What an antibody needs to hold an ACT domain: substitutions at one predicted interface

The target is an ACT domain-containing protein from Bacteroidales, and its sequence here may be one domain of a longer protein: MLLKQLSVFLENKPGRITQVTKALDEIGVNITAFNIADTSEFGILRMIVDNIDTALQALKAQGFSVRTTQVVGLVVPHQPGGMYQALEHVDKAGIEIEYMYAFAYNSKAAVIIKADDTQKLVEVLSGSGYHVLQEGELIQD
The starting binder is an antibody Fv with a heavy chain (HC) and a light chain (LC), each numbered sequentially from its first residue: VH: QVQLQESGPGLVAPSQSLSITCTVSGFSLTNYAVNWVRQPPGKGLEWLGMILLLGSTYYNSALKSRLSISKDNSKSQVFLKMNSLHTDDTARYYCARIDFLGMDYWGQGTTLTVSS VL: DIVLTQSPASLSASVGETVTITCRASGNIGYSLAWYQQKQGKSPQLLVYSASSLADGVPSRFSGSGSGTQYSLKINSLQPEDFGSYYCQHHYKSPYTFGGGTKLEIK

Modelled complex:
């Protein structure tokens, strides 16, 4: 199952990210994971949030440019070399990873992965026995 | 409905100055950057510059000394000024909004002819 | 300044064929590359942003790929309405340069 990532397009200026996090805090939305991809003049703040629909509407109402993107959540394997082996399966399937970022999940580590073929990525990882996060798993206390 | 529309003088003599206005609707200039792009007849696209949400400006390196971009947020207008015009500046001039690292909405463009 | 080199400069193909246009950057621009289609007499239209993301309303027969310095636009099952010019452009750092363009002509 693919997860939904919230993406916010920002000018690279101090305080812009703080404005986004303040807006989410005011409506009670938690950020579970995030990543910032920058160019010289712009940045894309990528977030996994609880209640993405509420977050999307609130940020749009404040004039932010915001979109959703489908991504894959992968629980980091417990064993040494397990993450490397997972990524080897992805490479052998011919899937190009665009970006990844880590977060804490249920006292474990997890990564968010965006690839050129995210549906095939889910199939490869699940078919190889890795724990691919379901949409509902991220809403837990 | 996001829209951008350029308006300019059409015909200008060499050595004079150009002023083109981009009027936007359906979005606020406090939330989106606007780019200027030109296209000489039969040729490719050339980026001229942009103005960011908070007013910072950036320019094409080769044209920097002749260009000025400004805006009036309350009027929803972006302005392109170019000095010391040459006949080589004859082109169609576009304004376009940038969003998520792409110019997703463009004006129809306005043609400038620089001729004696 | 980062220079974008498009290839080929022109291309003729038949309806139903698959075509690929390439864009090479003179320096690393990551995923900050967009593709535009321009039909004669019209404004450019965004096809792809962030190297591989399709803009709203763009048919799925278009796909973008690449990162770093090498990028491709692929059009599967070419349709009559796909003829026109195609441009790549980067937004990695100003000045935001365009490629020289590729004219796609339908046989």
């Amino acid at each position: 199952m693919l997860l939904k990532q919230l993406s916010v397009f920002l000018e690279n200026k101090p305080g812009r990210i703080t404005q986004v996090t303040k807006a989410l805090d005011e409506i009670g939305v938690n950020i579970t994971a995030f990543n910032i991809a920058d160019t010289s003049e712009f940045g894309i703040l990528r977030m996994i949030v609880d209640n993405i629909d509420t977050a999307l509407q609130a940020l749009k109402a404040q004039g932010f440019s915001v979109r959703t993107t489908q991504v894959v959540g992968l629980v980091v394997p417990h064993q040494p070399g397990g993450m490397y082996q997972a990524l080897e399966h992805v490479d052998k399937a011919g899937i190009e990873i665009e970006y990844m970022y880590a977060f804490a999940y249920n006292s474990k580590a997890a990564v968010i992965i965006k690839a050129d073929d995210t549906q095939k990525l889910v199939e490869v990882l699940s078919g190889s026995g890795y724990h691919v996060l379901q949409e509902g798993e991220l809403i837990q206390d | 409905q996001v829209q951008l529309q350029e308006s300019g003088p059409g015909l200008v003599a060499p050595s004079q100055s150009l002023s083109i206005t981009c009027t936007v609707s359906g979005f606020s200039l406090t939330n989106y950057a606007v780019n200027w792009v030109r296209q000489p007849p039969g040729k490719g696209l050339e980026w001229l510059g942009m103005i960011l949400l908070l007013g910072s400006t950036y320019y094409n390196s080769a044209l920097k000394s002749r260009l000025s971009i400004s805006k009036d947020n309350s009027k929803s207008q972006v302005f392109l000024k170019m000095n010391s015009l040459h006949t080589d500046d004859t082109a169609r001039y576009y304004c376009a909004r940038i969003d998520f690292l792409g110019m997703d909405y463009w004006g129809q463009g306005t043609t400038l002819t620089v001729s004696s | 300044d980062i220079v974008l080199t498009q290839s080929p400069a022109s291309l003729s193909a038949s309806v139903g064929e698959t075509v690929t246009i390439t864009c090479r950057a003179s320096g690393n621009i990551g995923y900050s590359l967009a593709w535009y289609q321009q039909k004669q007499g019209k404004s450019p239209q965004l096809l792809v942003y962030s190297a591989s993301s399709l803009a709203d309303g763009v048919p799925s027969r278009f796909s973008g790929s690449g990162s770093g310095t090498q990028y491709s636009l692929k059009i599967n099952s070419l349709q009559p309405e796909d003829f026109g010019s195609y441009y790549c452009q980067h937004h990695y750092k100003s000045p935001y340069t365009f490629g020289g363009g590729t004219k796609l002509e339908i046989k």
Structures and binding changes alike come from a computational model that judges predicted interfaces; nothing here has been measured.

What happens if an aromatic residue in the third light-chain loop, CDR-L3, becomes a positive charge facing an acidic target residue? The substitution is LC p.Tyr96Arg, and the mutant is a poorer predicted binder than the starting design, which stays the running best. LC Tyr96 hydrogen-bonds to target Glu41 and packs against both Glu41 and Phe42. LC Arg96 forms a salt bridge with Glu41 but no longer packs on Phe42. HC Leu52 picks up packing on Glu41, yet the total still falls. A likely reason is that the new charge pairing does not make up for the lost aromatic surface beside Phe42.

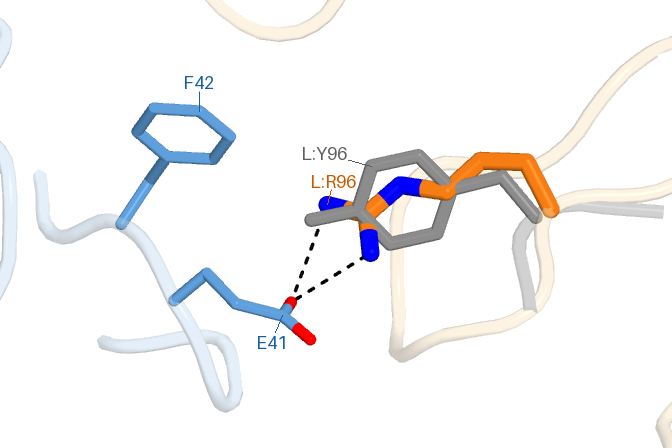
LC p.Tyr96Arg beside target Glu41 and Phe42, with the old side chain in gray, the new one in orange and the target's residues in blue. Here and below, any dashes link polar atoms that lie close in one sampled model; some don't hold up in repeat predictions, and the text doesn't count them.

Does a nearby CDR-L3 tyrosine need its ring? LC p.Tyr92Leu replaces it with a smaller, aliphatic side chain. This mutant ranks about level with the running best, so the substitution is tolerated but not carried forward. In the starting design, the listed contact of LC Tyr92 is a hydrogen bond between its own backbone and that of target Ser40, and LC Leu92 keeps it. Elsewhere, HC Leu53 loses its packing on Glu11 and LC Tyr49 its packing on Arg67. The unchanged backbone bond may be why so little is lost when the side chain changes.

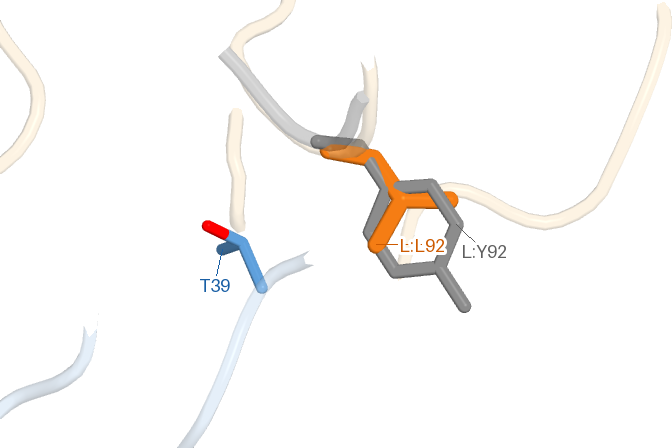
LC p.Tyr92Leu, with target Thr39 shown.

Can a small polar residue in CDR-L2 give way to a long, flexible, mostly nonpolar one? With LC p.Ser52Met, the mutant is predicted to bind about as well as the running best, which stays in place. LC Ser52 makes a hydrogen bond to target Glu98. LC Met52 gives that up and packs against Glu96, Glu98 and Asp116 instead, while the backbone of LC Gly66 gains a hydrogen bond to Glu96. The broader contact probably offsets the lost polar one, since methionine has no charge or strong polarity to offer these acidic residues.

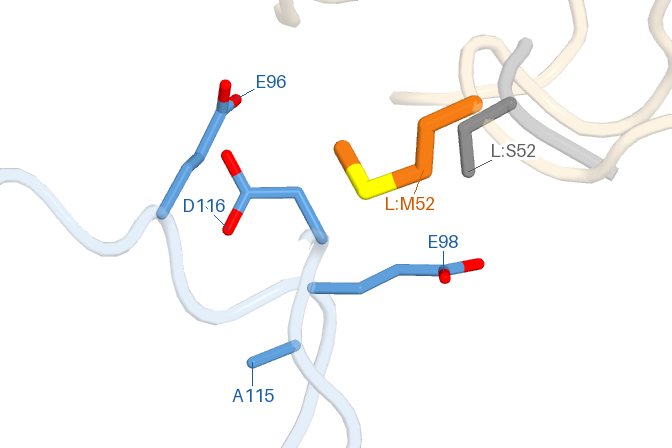
LC p.Ser52Met, with target Glu96, Glu98, Ala115 and Asp116 shown.

What about a CDR-L3 residue that hardly meets the target at all? LC p.His91Ala trims a histidine to a methyl group, and the mutant ranks better, becoming the running best. Both LC His91 and LC Ala91 make only marginal contact with target Thr39. Around them, LC Tyr92 gains packing on Thr39, whereas HC Leu53 loses packing on Glu11 and LC Ser94 loses one of its two hydrogen bonds to Glu41, keeping the one made by its backbone. This mixed balance does not explain the gain.

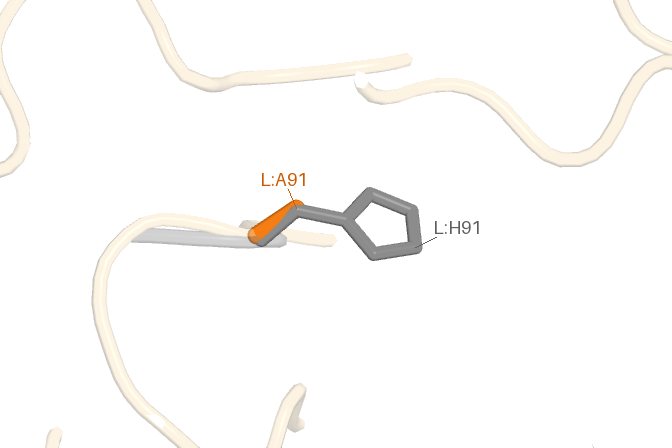
LC p.His91Ala, where no target residue is close enough to be drawn.

Would a larger aromatic ring do more at the tip of the heavy chain's third loop, CDR-H3? The substitution is HC p.Phe100Trp, and the mutant is expected to be a weaker binder, so HC Phe100 stays. That phenylalanine packs on target Ser7, Val8, Phe9, Ile44, Ser65, Val66 and Arg67. HC Trp100 keeps most of this packing and exchanges its packing on Ser65 for a hydrogen bond. Next to it, however, HC Asp99 loses its salt bridge with Arg67. The bulkier side chain may fit only at the expense of its charged neighbor.

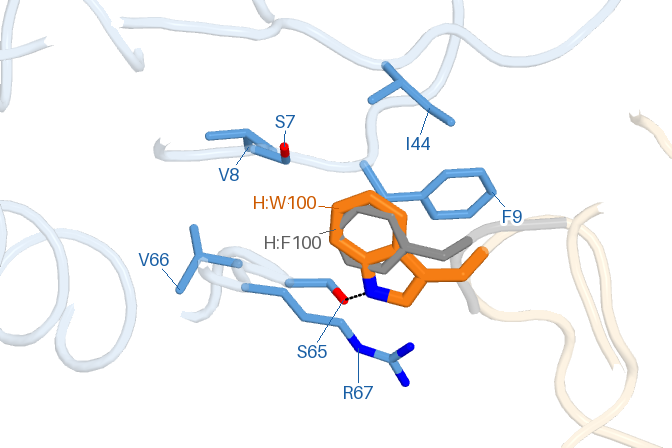
HC p.Phe100Trp, with target Ser7, Val8, Phe9, Ile44, Ser65, Val66 and Arg67 shown.

How much does a single hydroxyl matter in CDR-L1? LC p.Tyr31Phe removes it and leaves the ring. The mutant is a better predicted binder, and it takes over as the running best, now carrying LC Ala91 and LC Phe31. LC Tyr31 hydrogen-bonds through its side chain to the backbone of target Glu98 and packs on that residue. LC Phe31 drops both contacts and packs on Ala37 and Ile44. A plausible reading is that a fully nonpolar ring is better matched to these nonpolar neighbors than to an acidic one.

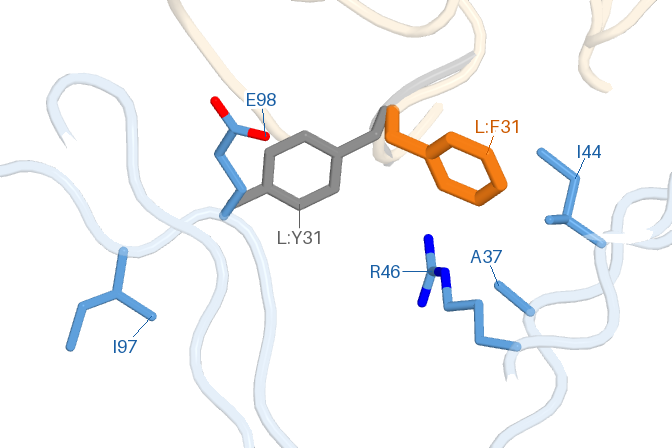
LC p.Tyr31Phe, with target Ala37, Ile44, Arg46, Ile97 and Glu98 shown.

Does the improved light chain change the answer for tryptophan in CDR-H3? HC p.Phe100Trp is tried again, this time alongside LC Phe31, and the mutant again ranks worse than the running best, which is kept. The contacts shift as they did before: most of the packing survives, a hydrogen bond to target Ser65 replaces packing there, and HC Asp99 loses its salt bridge with Arg67. The same inference holds, that tryptophan's extra size costs more than it returns, and it does not depend on which residue sits at LC position 31.

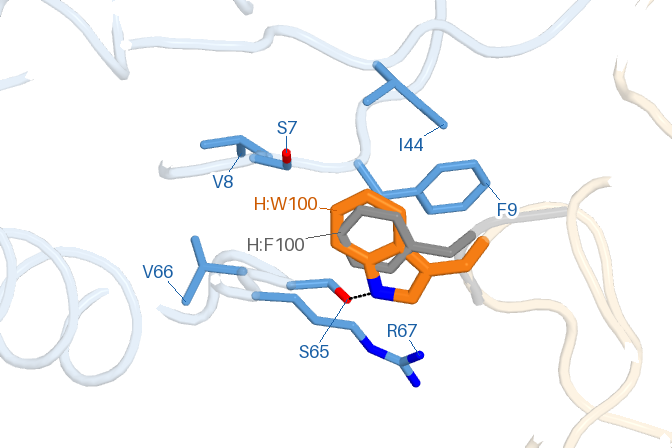
HC p.Phe100Trp in the later design, with target Ser7, Val8, Phe9, Ile44, Ser65, Val66 and Arg67 shown.

In CDR-H2, could a small polar side chain replace a greasy one next to an acidic residue? HC p.Leu53Thr is predicted to be advantageous, and this mutant becomes the running best. HC Leu53 contacts target Glu11 through a backbone hydrogen bond alone. HC Thr53 keeps that bond, adds a second hydrogen bond to Glu11 and packs on it as well. The gain probably reflects polarity, as threonine's hydroxyl can engage a carboxylate in a way that leucine cannot.

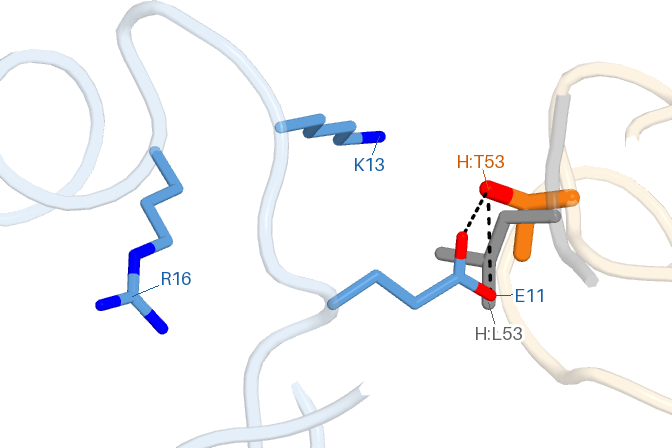
HC p.Leu53Thr, with target Glu11, Lys13 and Arg16 shown.

LC Tyr92 now packs on target Thr39, so is its side chain still replaceable? LC p.Tyr92Thr tests this with a much smaller residue. The mutant ranks about the same as the running best, which does not change. LC Thr92 loses the packing on Thr39 but keeps the backbone-to-backbone hydrogen bond with Ser40, and its backbone gains another hydrogen bond to Ser40. The lost packing and the added bond may roughly cancel.

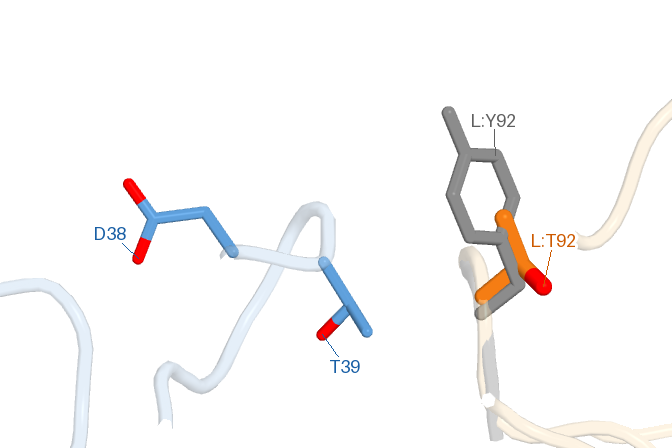
LC p.Tyr92Thr, with target Asp38 and Thr39 shown.

Can the small serine further along CDR-L3 be exchanged for something longer and less polar? For LC p.Ser94Met the prediction is a weaker binder, and LC Ser94 is retained. Its backbone hydrogen bond to target Glu41 disappears, and LC Met94 packs on Glu41 instead. The neighbors shift too: HC Met50 loses packing on Glu41, LC Tyr96 loses its hydrogen bond to Glu41, and LC Tyr92 trades packing on Thr39 for a backbone hydrogen bond to Ser40. Methionine's bulk seems to unsettle a cluster of contacts around Glu41.

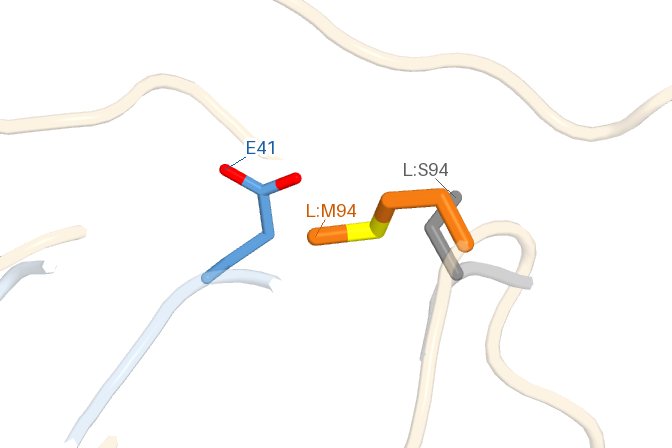
LC p.Ser94Met, with target Glu41 shown.

What if the CDR-H3 phenylalanine loses its ring altogether? HC p.Phe100Ser is predicted to be severely damaging, ranking far below the running best, and it is not adopted. HC Phe100 touches seven target residues, from Ser7, Val8 and Phe9 across to Ile44, Ser65, Val66 and Arg67. For the serine mutant the model cannot settle on a reliable binding arrangement, so there are no new contacts to interpret. The simplest inference is that a small polar side chain cannot replace so much aromatic packing.

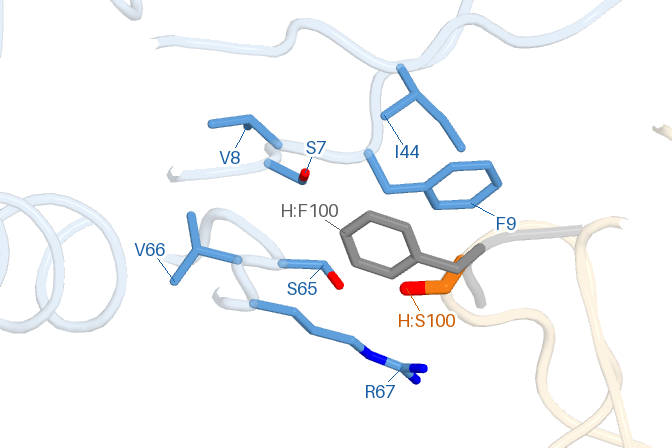
HC p.Phe100Ser laid onto the earlier design's pose, with target Ser7, Val8, Phe9, Ile44, Ser65, Val66 and Arg67 shown.

Is the next residue in that loop just as sensitive? HC p.Leu101Ser makes the same kind of switch, from nonpolar to small and polar, and this mutant too is expected to be a far weaker binder. The running best stands. HC Leu101 packs on target Phe9, Thr39 and Phe42, whereas HC Ser101 has only a slight contact with Phe9. LC Phe31 also moves its packing from Ala37 and Ile44 to Glu98, and LC Ser94 gains a hydrogen bond to Glu41. Losing nonpolar surface between two target phenylalanines is the likely main cost.

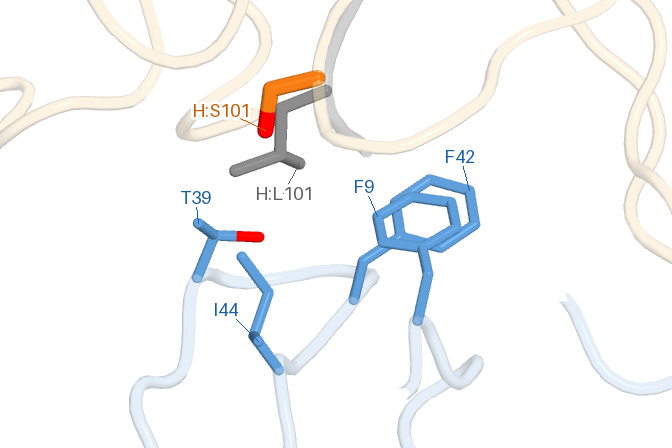
HC p.Leu101Ser, with target Phe9, Thr39, Phe42 and Ile44 shown.

Could more aromatic surface stand in for the negative charge beside it? HC p.Asp99Phe puts that to the test, and the mutant ranks far worse, so HC Asp99 remains. The aspartate hydrogen-bonds to target Ser65 and forms a salt bridge with Arg67. HC Phe99 only packs on Ser65; HC Ile98 gains packing on Phe9, while HC Tyr32 loses its packing on Ser65. The large drop fits the loss of a negative charge opposite a positive one, which a neutral ring cannot supply.

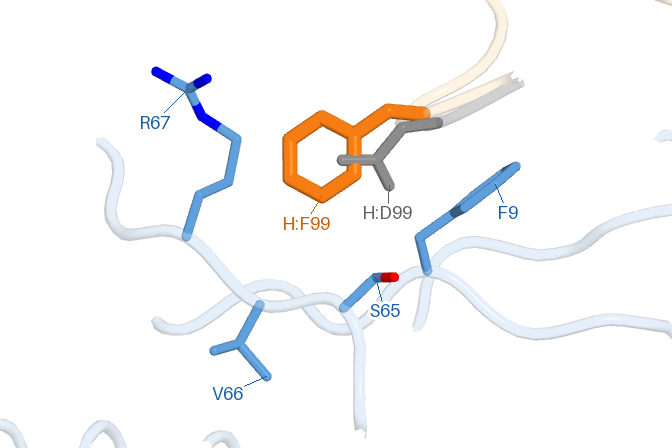
HC p.Asp99Phe, with target Phe9, Ser65, Val66 and Arg67 shown.

Does a positive charge change the picture at LC position 92? With LC p.Tyr92Lys, the mutant is predicted to be neither better nor worse to any clear degree, and the running best is unchanged. As with threonine, packing on target Thr39 goes, the backbone-to-backbone hydrogen bond with Ser40 stays, and the backbone adds another to Ser40. The charge itself gains no listed contact, in keeping with a position where the backbone does most of the work.

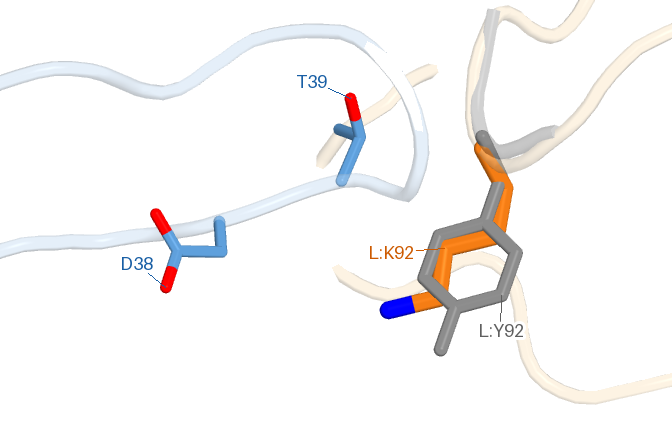
LC p.Tyr92Lys, with target Asp38 and Thr39 shown.

The overall best design therefore carries HC p.Leu53Thr + LC p.Tyr31Phe + LC p.His91Ala, and it is predicted to be a far stronger binder than the starting antibody: VH: QVQLQESGPGLVAPSQSLSITCTVSGFSLTNYAVNWVRQPPGKGLEWLGMILTLGSTYYNSALKSRLSISKDNSKSQVFLKMNSLHTDDTARYYCARIDFLGMDYWGQGTTLTVSS VL: DIVLTQSPASLSASVGETVTITCRASGNIGFSLAWYQQKQGKSPQLLVYSASSLADGVPSRFSGSGSGTQYSLKINSLQPEDFGSYYCQHAYKSPYTFGGGTKLEIK

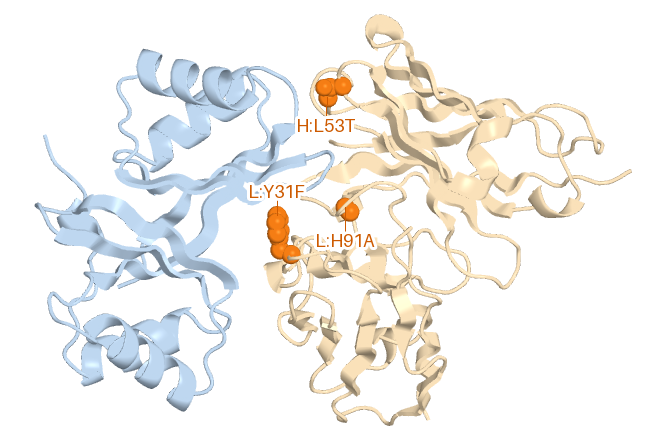
The whole final complex, with the target in pale blue, the binder in pale orange and the side chains that differ from the start as orange spheres.

What does this target want from a binder? The predictions favor a CDR-H3 that combines nonpolar surface with one negative charge. HC position 100 wants phenylalanine: serine is far worse, and tryptophan is worse in both designs where it was tried. HC position 101 wants a nonpolar side chain such as leucine against Phe9 and Phe42, and HC position 99 wants aspartate facing Ser65 and Arg67.

Around that core, the predictions favor threonine over leucine at HC position 53, near Glu11, and phenylalanine over tyrosine at LC position 31, near Ala37 and Ile44. Near Glu41, they favor keeping LC Tyr96, which also covers Phe42, and the small LC Ser94. Alanine is preferred to histidine at LC position 91, though the contacts do not say why. LC positions 92 and 52 look more permissive: leucine, threonine and lysine are all tolerated at the first, and methionine at the second.

The things to avoid are polar replacements for the CDR-H3 nonpolar residues, loss of the charge at HC Asp99, and extra bulk at HC position 100 or LC position 94. Nor should a new salt bridge be assumed to repay lost aromatic packing, as LC Arg96 shows. Other contacting residues, such as HC Met50, HC Leu52 and LC Tyr49, were never varied, so their importance remains open.